Minibinder design against a bacterial XRE family transcriptional regulator

The target was a bacterial transcriptional regulator of the XRE family.

Target sequence: MTAQIIKRNGKPEYAVLPYDEYQDMVARLEDLEDIAAADEVMAALKRGEEELIPAELGDALMQGESPIRVWRQYRGVTQAALANAAGITAAYVSQLEAGKRQPSVEVLRAMARKLSVDIDDLLSAAAD

Starting binder sequence: MNLEIVLQRLPGPEPRFFMAATLRDDDGTVVYEVPSMPLRKERIVRGFLKRLIRAAEEHGLDEAAAALRATLAALNRGELDHVRIQ

Predicted starting complex, target first:
């Protein structure tokens, strides 16, 4: 890589380089940033700061099972216990898991807290 | 095929993905693996795809590398919703 340096008062201020070399530099920086982000996730797993999930749980989510049901069963929480924590009835939890109703933000927050997950982990495709 | 990958965009207000991947050489030995996990940022998904591509190229796994590059390109265009390769 060859760059021409423009100086002011003997101090480098600007560099001029071919545009394709500039594009290559930007692309390499983006690659490094992306890879660093993935590497940090793997390092966080090693430190116990990230949670692995079983392949079966991931498969259930992929197949469109209710995220509320999937996480509840994985945590070993009954519908009644989840309902109690969220201040709703067990019948309402059953309706949420069947996709017959959409929970309020407050209900989602309470369920996420009980199940030790982020609220976003309990969301499904709302356009159903 | 040398590549098993599942990558899916999850619903919600923020971009989130589910990813799991295993890359194997011709002997069946795992060369690189992404454990089953939700990922909170597209940048992380790109990073894992780039790691998988590098490993595939280093081991001469051209079909896997091509599939991974197509997946990365679809992600970068905002066109990726669900990918399953076996």
């Amino acid at each position: 890589m060859t760059a021409q340096i423009i100086k002011r008062n003997g101090k480098p201020e600007y560099a001029v380089l071919p545009y394709d070399e500039y594009q290559d530099m930007v692309a390499r920086l983006e690659d490094l940033e992306d890879i660093a982000a993935a590497d940090e996730v793997m390092a966080a797993l090693k430190r116990g700061e990230e949670e692995l999930i079983p392949a079966e749980l991931g498969d259930a989510l992929m197949q469109g099972e209710s995220p509320i049901r999937v996480w509840r069963q994985y945590r070993g929480v009954t519908q009644a216990a989840l309902a109690n924590a969220a201040g709703i009835t067990a019948a309402y939890v059953s309706q949420l898991e069947a996709g017959k109703r959409q929970p309020s933000v407050e209900v989602l927050r309470a369920m996420a807290r009980k199940l030790s997950v982020d609220i976003d982990d309990l969301l499904s495709a709302a356009a159903d | 095929m040398n590549l098993e990958i599942v990558l899916q965009r999850l619903p919600g207000p923020e971009p989130r993905f589910f990813m799991a991947a295993t890359l194997r050489d011709d002997d069946g030995t795992v060369v690189y693996e992404v454990p089953s996990m939700p990922l909170r940022k597209e940048r992380i998904v790109r990073g894992f795809l780039k790691r998988l591509i590098r490993a595939a190229e280093e081991h001469g796994l051209d079909e896997a590398a091509a599939a991974l590059r197509a997946t990365l390109a679809a992600l970068n265009r905002g066109e990726l919703d669900h990918v399953r390769i076996q």

All structures and effects on binding were computed, not measured.

Step 1. F18W/R46K left predicted binding essentially unchanged from the starting design. On a binder strand, Trp18 kept the phenylalanine's contacts with target Ile53, Gly58 and Met62 and added Asp59. In the binder helix, Lys46 still touched target Asp34 but lacked the arginine's salt bridge. Neither replacement was kept.

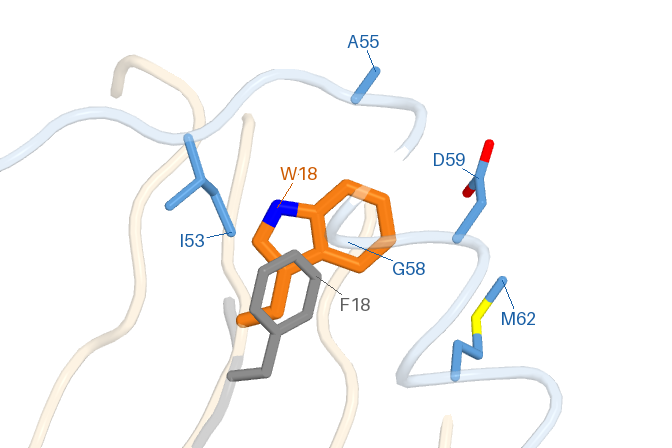
F18W beside target Ile53, Gly58, Asp59 and Met62, with the old side chain gray, the new one orange and target residues blue. In every panel, a dashed line is a polar contact in that particular model; only those that persist from model to model count as bonds in the text.

Step 2. With R40F/R51E, predicted binding was reduced, and the starting design stayed. Binder loop residue 40 lost its salt bridge to target Asp118. Binder Glu51 still lay against target Ile35, but put a negative charge beside Asp39, formerly the arginine's partner. That repulsion may have contributed.

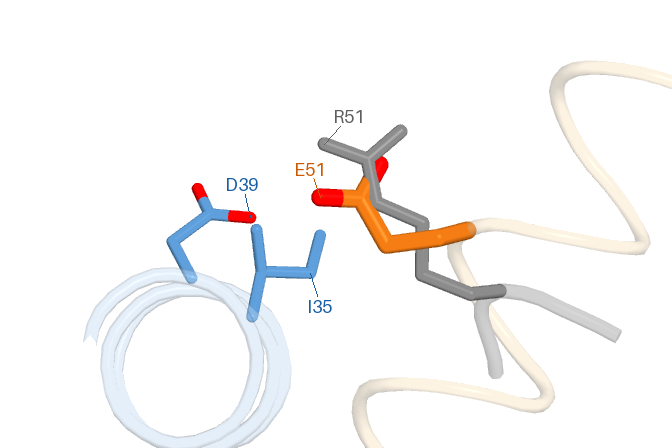
R51E with target Ile35 and Asp39.

Step 3. R16L/K50P greatly reduced predicted binding and was discarded. Binder Arg16 had formed a salt bridge with target Asp121, as had binder Lys50 with target Asp31 and Asp34. The variant could not be placed reliably on the target. Both the loss of positive charge and a proline disrupting the helix were plausible causes.

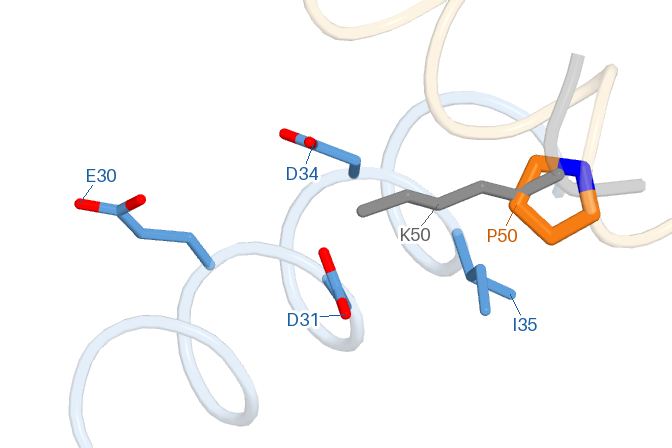
K50P with target Glu30, Asp31, Asp34 and Ile35.

Step 4. Predicted binding was about the same after R46K/R54E, which was not retained. Binder Lys46 again touched target Asp34 without a salt bridge, and binder Glu54 gave up the arginine's contact with target Ile35. Neither interaction appeared essential.

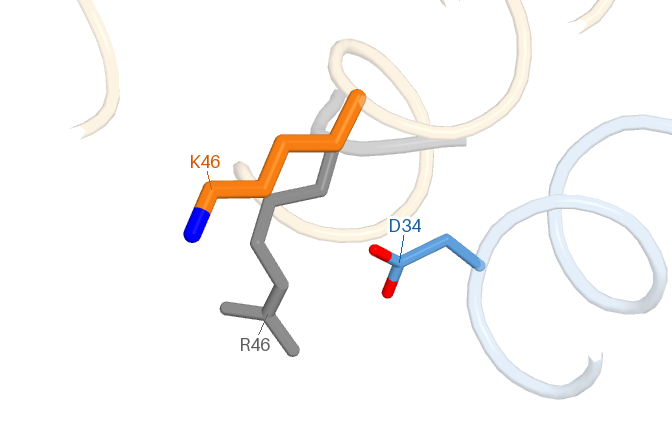
R46K with target Asp34.

Step 5. Q8V/R40N made little difference to predicted binding, so the starting design remained. Binder Val8 rested against target Met62 as the glutamine had, although binder Val6 lost its contact there. Binder Asn40 made no steady contact, suggesting that the arginine's salt bridge to target Asp118 was dispensable.

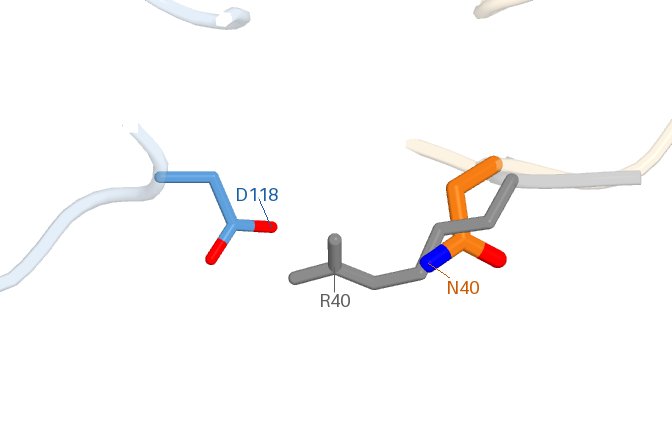
R40N with target Asp118.

Step 6. P38R/R43Q improved predicted binding and became the best design so far. On a binder strand, Pro38 had only grazed target Ile53, whereas Arg38 lay against target Trp71 and formed a salt bridge with Asp121. In the helix, binder Gln43 gave up salt bridges to target Glu33 and Asp34 but still touched Asp34 and Ala37. Elsewhere, binder Leu10 reached target Leu61, and binder Arg16 paired with target Asp118. A long, positive side chain suits a site with both an aromatic ring and an acid, which made Arg38 a plausible contributor, though neither replacement was tested alone.

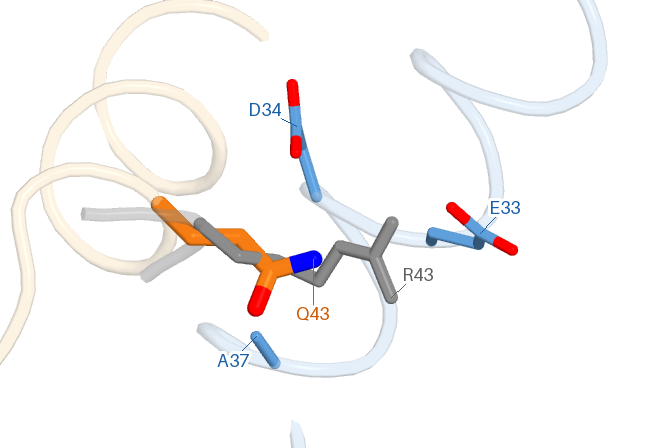
R43Q with target Glu33, Asp34 and Ala37.

Step 7. R40L/F48I sharply reduced predicted binding relative to the new best design and was dropped. Binder Leu40 lost the arginine's salt bridges to target Glu50 and Asp118. Binder Phe48 had covered Ala38, Val41 and Met42 on a target helix, but Ile48 only brushed Ala38. The hydrogen bonds from binder Ser36 to target Ile53 also disappeared. The smaller, branched isoleucine probably filled the hydrophobic patch poorly, although Leu40 may have shared the blame.

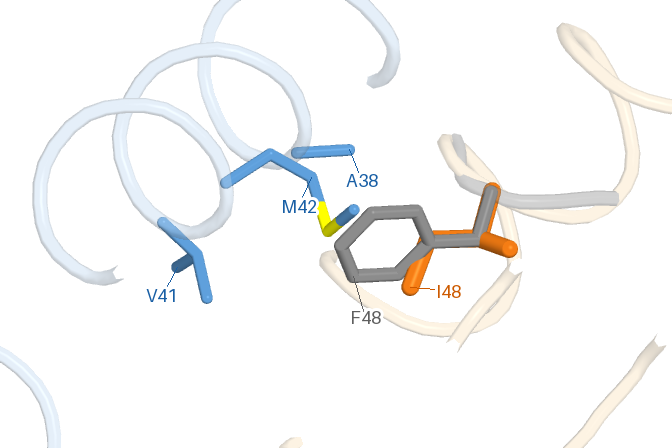
F48I with target Ala38, Val41 and Met42.

Step 8. After R38N/G47V, predicted binding was greatly reduced, and the pair was rejected. No dependable arrangement of the complex emerged. Binder Arg38 had engaged target Trp71 and Asp121, while binder Gly47 had lightly touched target Asp34, Ile35 and Ala38. Asparagine lacks arginine's reach and charge, and valine may have crowded the place where the helices met.

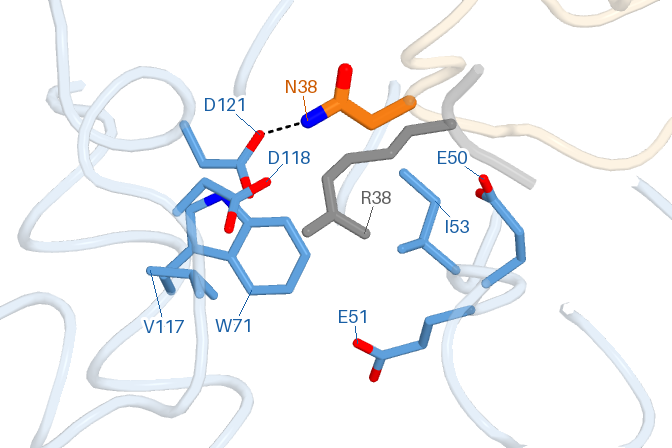
R38N with target Ile53, Trp71, Asp118 and Asp121.

Step 9. With Q8M/E58A, predicted binding was improved, and both replacements were carried forward. Binder Gln8 had touched only target Met62, while Met8 extended across Gly58, Asp59 and Met62. Binder Phe18 also gained a contact with target Pro54. The flexible, nonpolar methionine may have fitted this helix surface better. Binder residue 58 made no steady target contact before or after, but alanine could have helped by stabilizing the helix or removing negative charge.

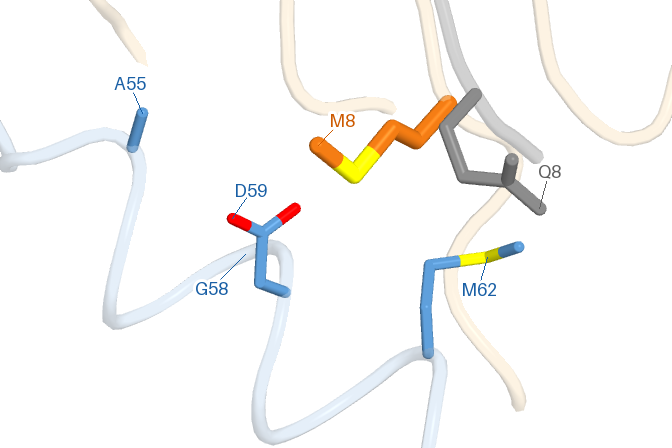
Q8M with target Ala55, Gly58, Asp59 and Met62.

Step 10. P11L/S36V strongly reduced predicted binding compared with the step 9 design, which stayed in place. Binder residue 11 shifted from target Leu61 to Ala125 and Ala126, and binder Pro13 left target Leu123. Binder Val36 kept the backbone-to-backbone hydrogen bond with target Ile53 but lacked serine's additional bond to that backbone. Either the rearranged loop or a branched side chain at the backbone pairing could have been responsible.

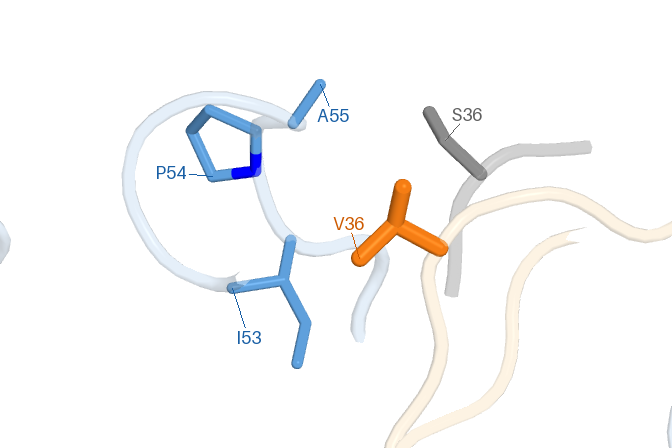
S36V with target Ile53, Pro54 and Ala55.

Step 11. A20V/H82A left predicted binding practically unchanged and was not adopted. Binder position 20 had no steady target contact with either side chain. Shortening binder His82 removed its contact with target Met62, which evidently mattered little.

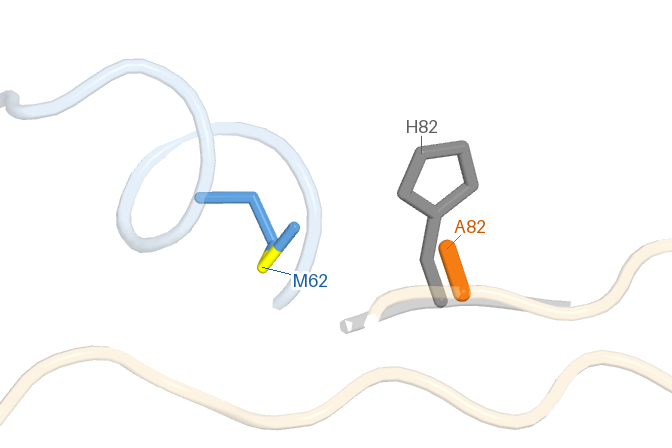
H82A with target Met62.

Step 12. Predicted binding was greatly reduced by R40W/R54I, and neither replacement was kept. Binder Trp40 exchanged the salt bridge to target Asp118 for contacts with Val41 and Glu50, while binder Ile54 scarcely reached target Ile35. Binder Leu10 and Pro11 also left target Leu61. Since both arginines had been replaced earlier without evident cost, the bulky tryptophan may have done the harm by shifting the binder.

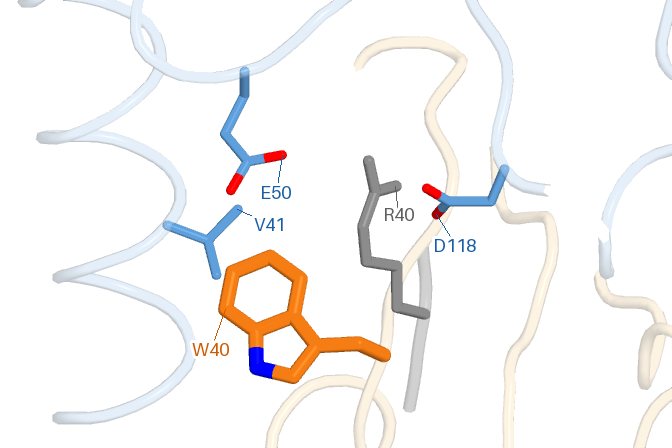
R40W with target Val41, Glu50 and Asp118.

Step 13. L10Y/L39F brought a large reduction in predicted binding and was set aside. Binder Tyr10 retained the leucine's contact with target Leu61, and binder Phe39 rested on target Val41, which Leu39 had only skimmed. Binder Pro11 lost target Leu61, and binder Glu14 lost target Asp120, while other contacts formed. The larger rings may have disturbed the fit, but the contacts did not clearly explain so large an effect.

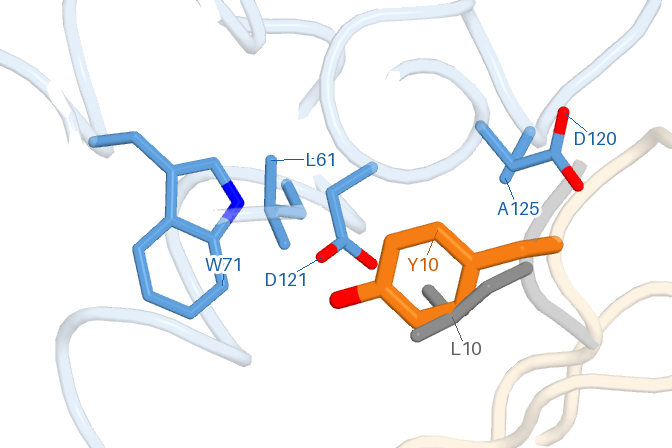
L10Y with target Leu61, Trp71, Asp120, Asp121 and Ala125, the old binder superimposed on the new pose.

Step 14. With F18W/M37Y, predicted binding was much reduced, and the variant was discarded. Binder Tyr37 kept the methionine's contact with target Val41, added Leu45, Glu50 and Glu51, and hydrogen-bonded to Glu50. Binder Trp18, however, lost target Ile53, Pro54 and Ala55, touching only Gly58 and Met62. F18W had been tolerated in step 1, so the cause may have been Tyr37 or a poorer fit of tryptophan in this altered setting.

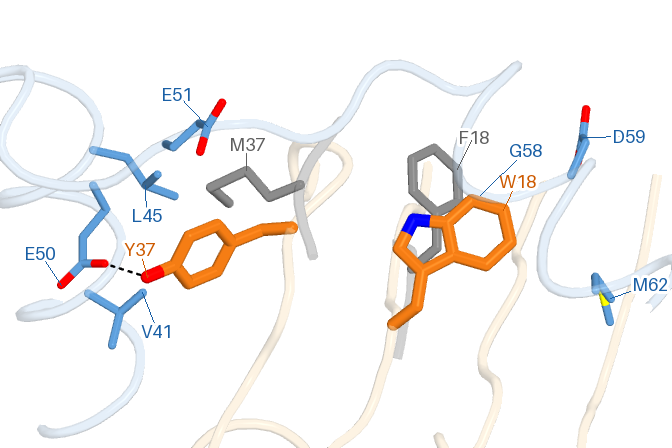
M37Y and F18W with target Val41, Leu45, Glu50, Glu51, Gly58 and Met62.

Step 15. S36G/R54Y had no appreciable effect on predicted binding and was not carried forward. Binder Gly36 preserved the backbone pairing with target Ile53, and binder Tyr54 took over the contact with target Ile35. The serine hydroxyl therefore seemed unnecessary. So did the contacts of binder Leu10 and Pro11 with target Leu61 and of binder Met8 with target Gly58, all of which were lost.

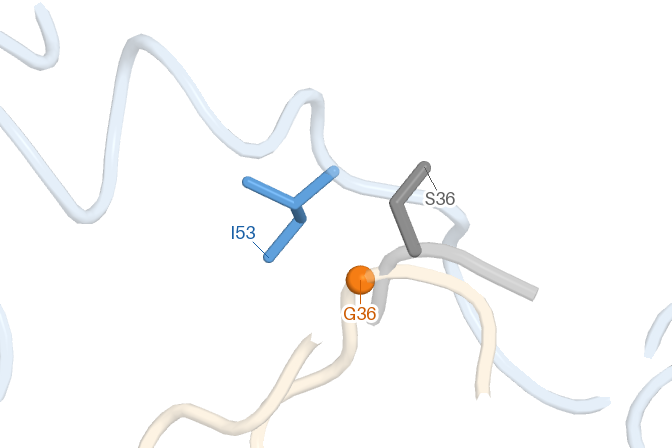
S36G with target Ile53.

Step 16. After P13I/R54E, predicted binding was essentially unchanged, and the best design so far stood. Binder Ile13 touched target Leu123 more lightly than the proline had. Binder Glu54 again lost contact with target Ile35, supporting the view that this helix position contributed little.

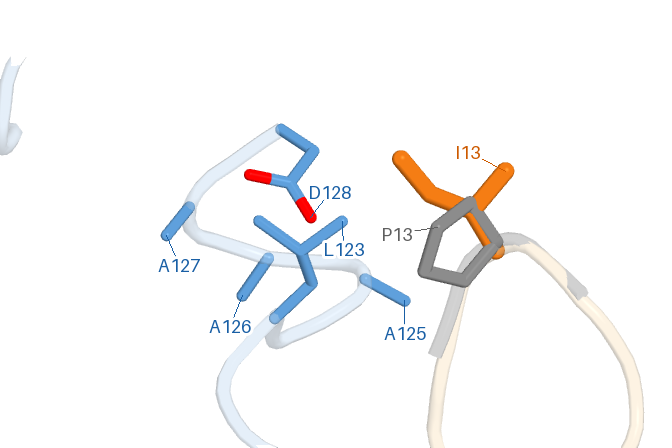
P13I with target Leu123, Ala125, Ala126 and Ala127.

Step 17. M8K/G47H severely reduced predicted binding and was rejected. The variant had no reliable modelled position on the target. Lysine introduced a charge where binder Met8 had covered target Gly58, Asp59 and Met62, and histidine added bulk facing target Asp34, Ile35 and Ala38. Together with step 8, this suggested little room at binder position 47, although the glycine was never replaced alone.

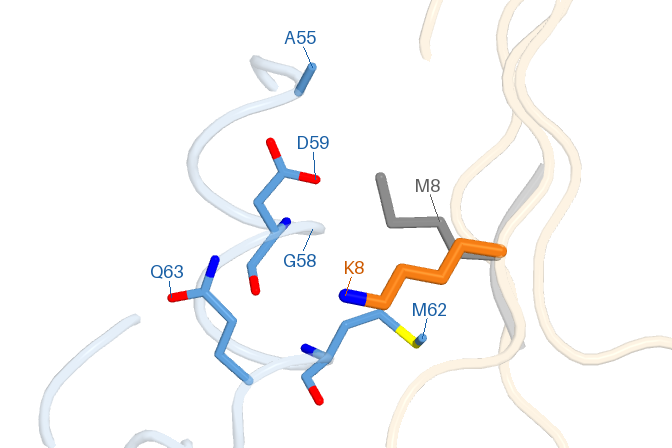
M8K with target Gly58, Asp59, Met62 and Gln63, the variant superimposed on the earlier design's pose.

Step 18. Predicted binding was reduced with K50R/R84L, so the pair was dropped. Binder Arg50 reproduced the lysine's contacts, including salt bridges to target Asp31 and Asp34. On a binder strand, Leu84 traded the arginine's salt bridge with target Asp59 for contact with Met62. That lost charge pair was the likelier cause, though it was not isolated.

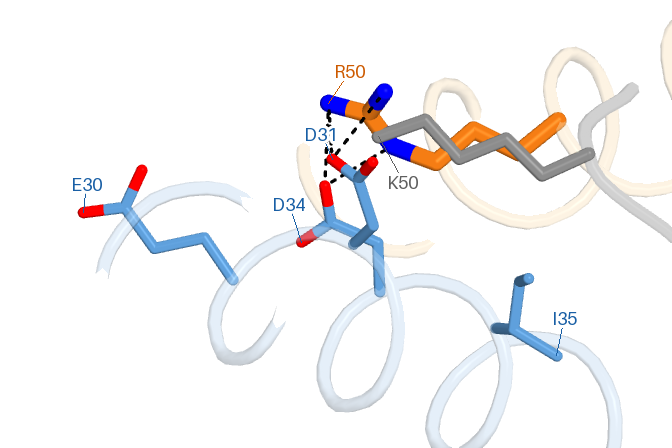
K50R with target Glu30, Asp31, Asp34 and Ile35.

Step 19. L39K/R51M greatly reduced predicted binding and was not kept. Binder Leu39 had lightly touched target Val41, whereas Lys39 hydrogen-bonded to the backbone of target Asp120. Binder Met51 lay against target Ile35 and Asp39 but could not form the arginine's salt bridge. Losing that bridge may have mattered, as in step 2, and so may placing a charge at a formerly hydrophobic strand position.

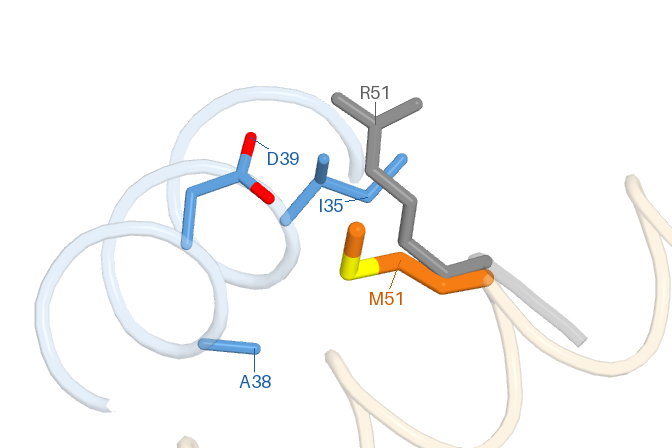
R51M with target Ile35, Ala38 and Asp39.

The best design overall came from step 9 and carried Q8M/P38R/R43Q/E58A. Its predicted binding was greatly improved over the start, and its interface was modelled with confidence.

Final binder sequence: MNLEIVLMRLPGPEPRFFMAATLRDDDGTVVYEVPSMRLRKEQIVRGFLKRLIRAAEAHGLDEAAAALRATLAALNRGELDHVRIQ

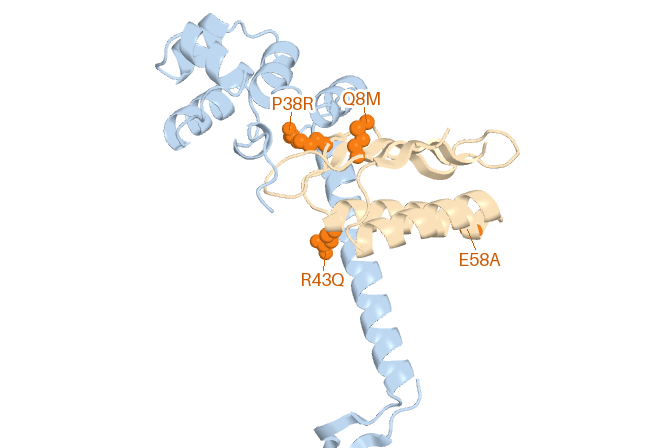
The whole final complex, with the target pale blue, the binder pale orange and side chains that differ from the start as orange spheres.

The predictions favored positive side chains facing the target's acidic patches, with closely fitting nonpolar residues between them. Because replacements came in pairs, the roles of single positions remained inferences. The favored charges were binder Arg38 against target Trp71 and Asp121, binder Arg16 among target Asp118, Asp120 and Asp121, binder Lys50 at target Asp31 and Asp34, binder Arg51 at target Asp39, and binder Arg84 at target Asp59. For nonpolar contact, the predictions favored a flexible methionine at binder position 8 beside target Met62, binder Phe18 over target Ile53 to Gly58, and binder Phe48 over target Ala38, Val41 and Met42. Small residues suited the close approaches: glycine at binder position 47, and serine or glycine at 36, whose backbone paired with target Ile53.

Binder positions 13, 46, 54 and 82 tolerated some change, and 43 did not need a charge. The predictions argued against proline in the binder helix, an acid facing target Asp39, large hydrophobic residues at binder position 40, aromatic rings at 10, 37 and 39, and lysine at 39, even where such replacements added contacts.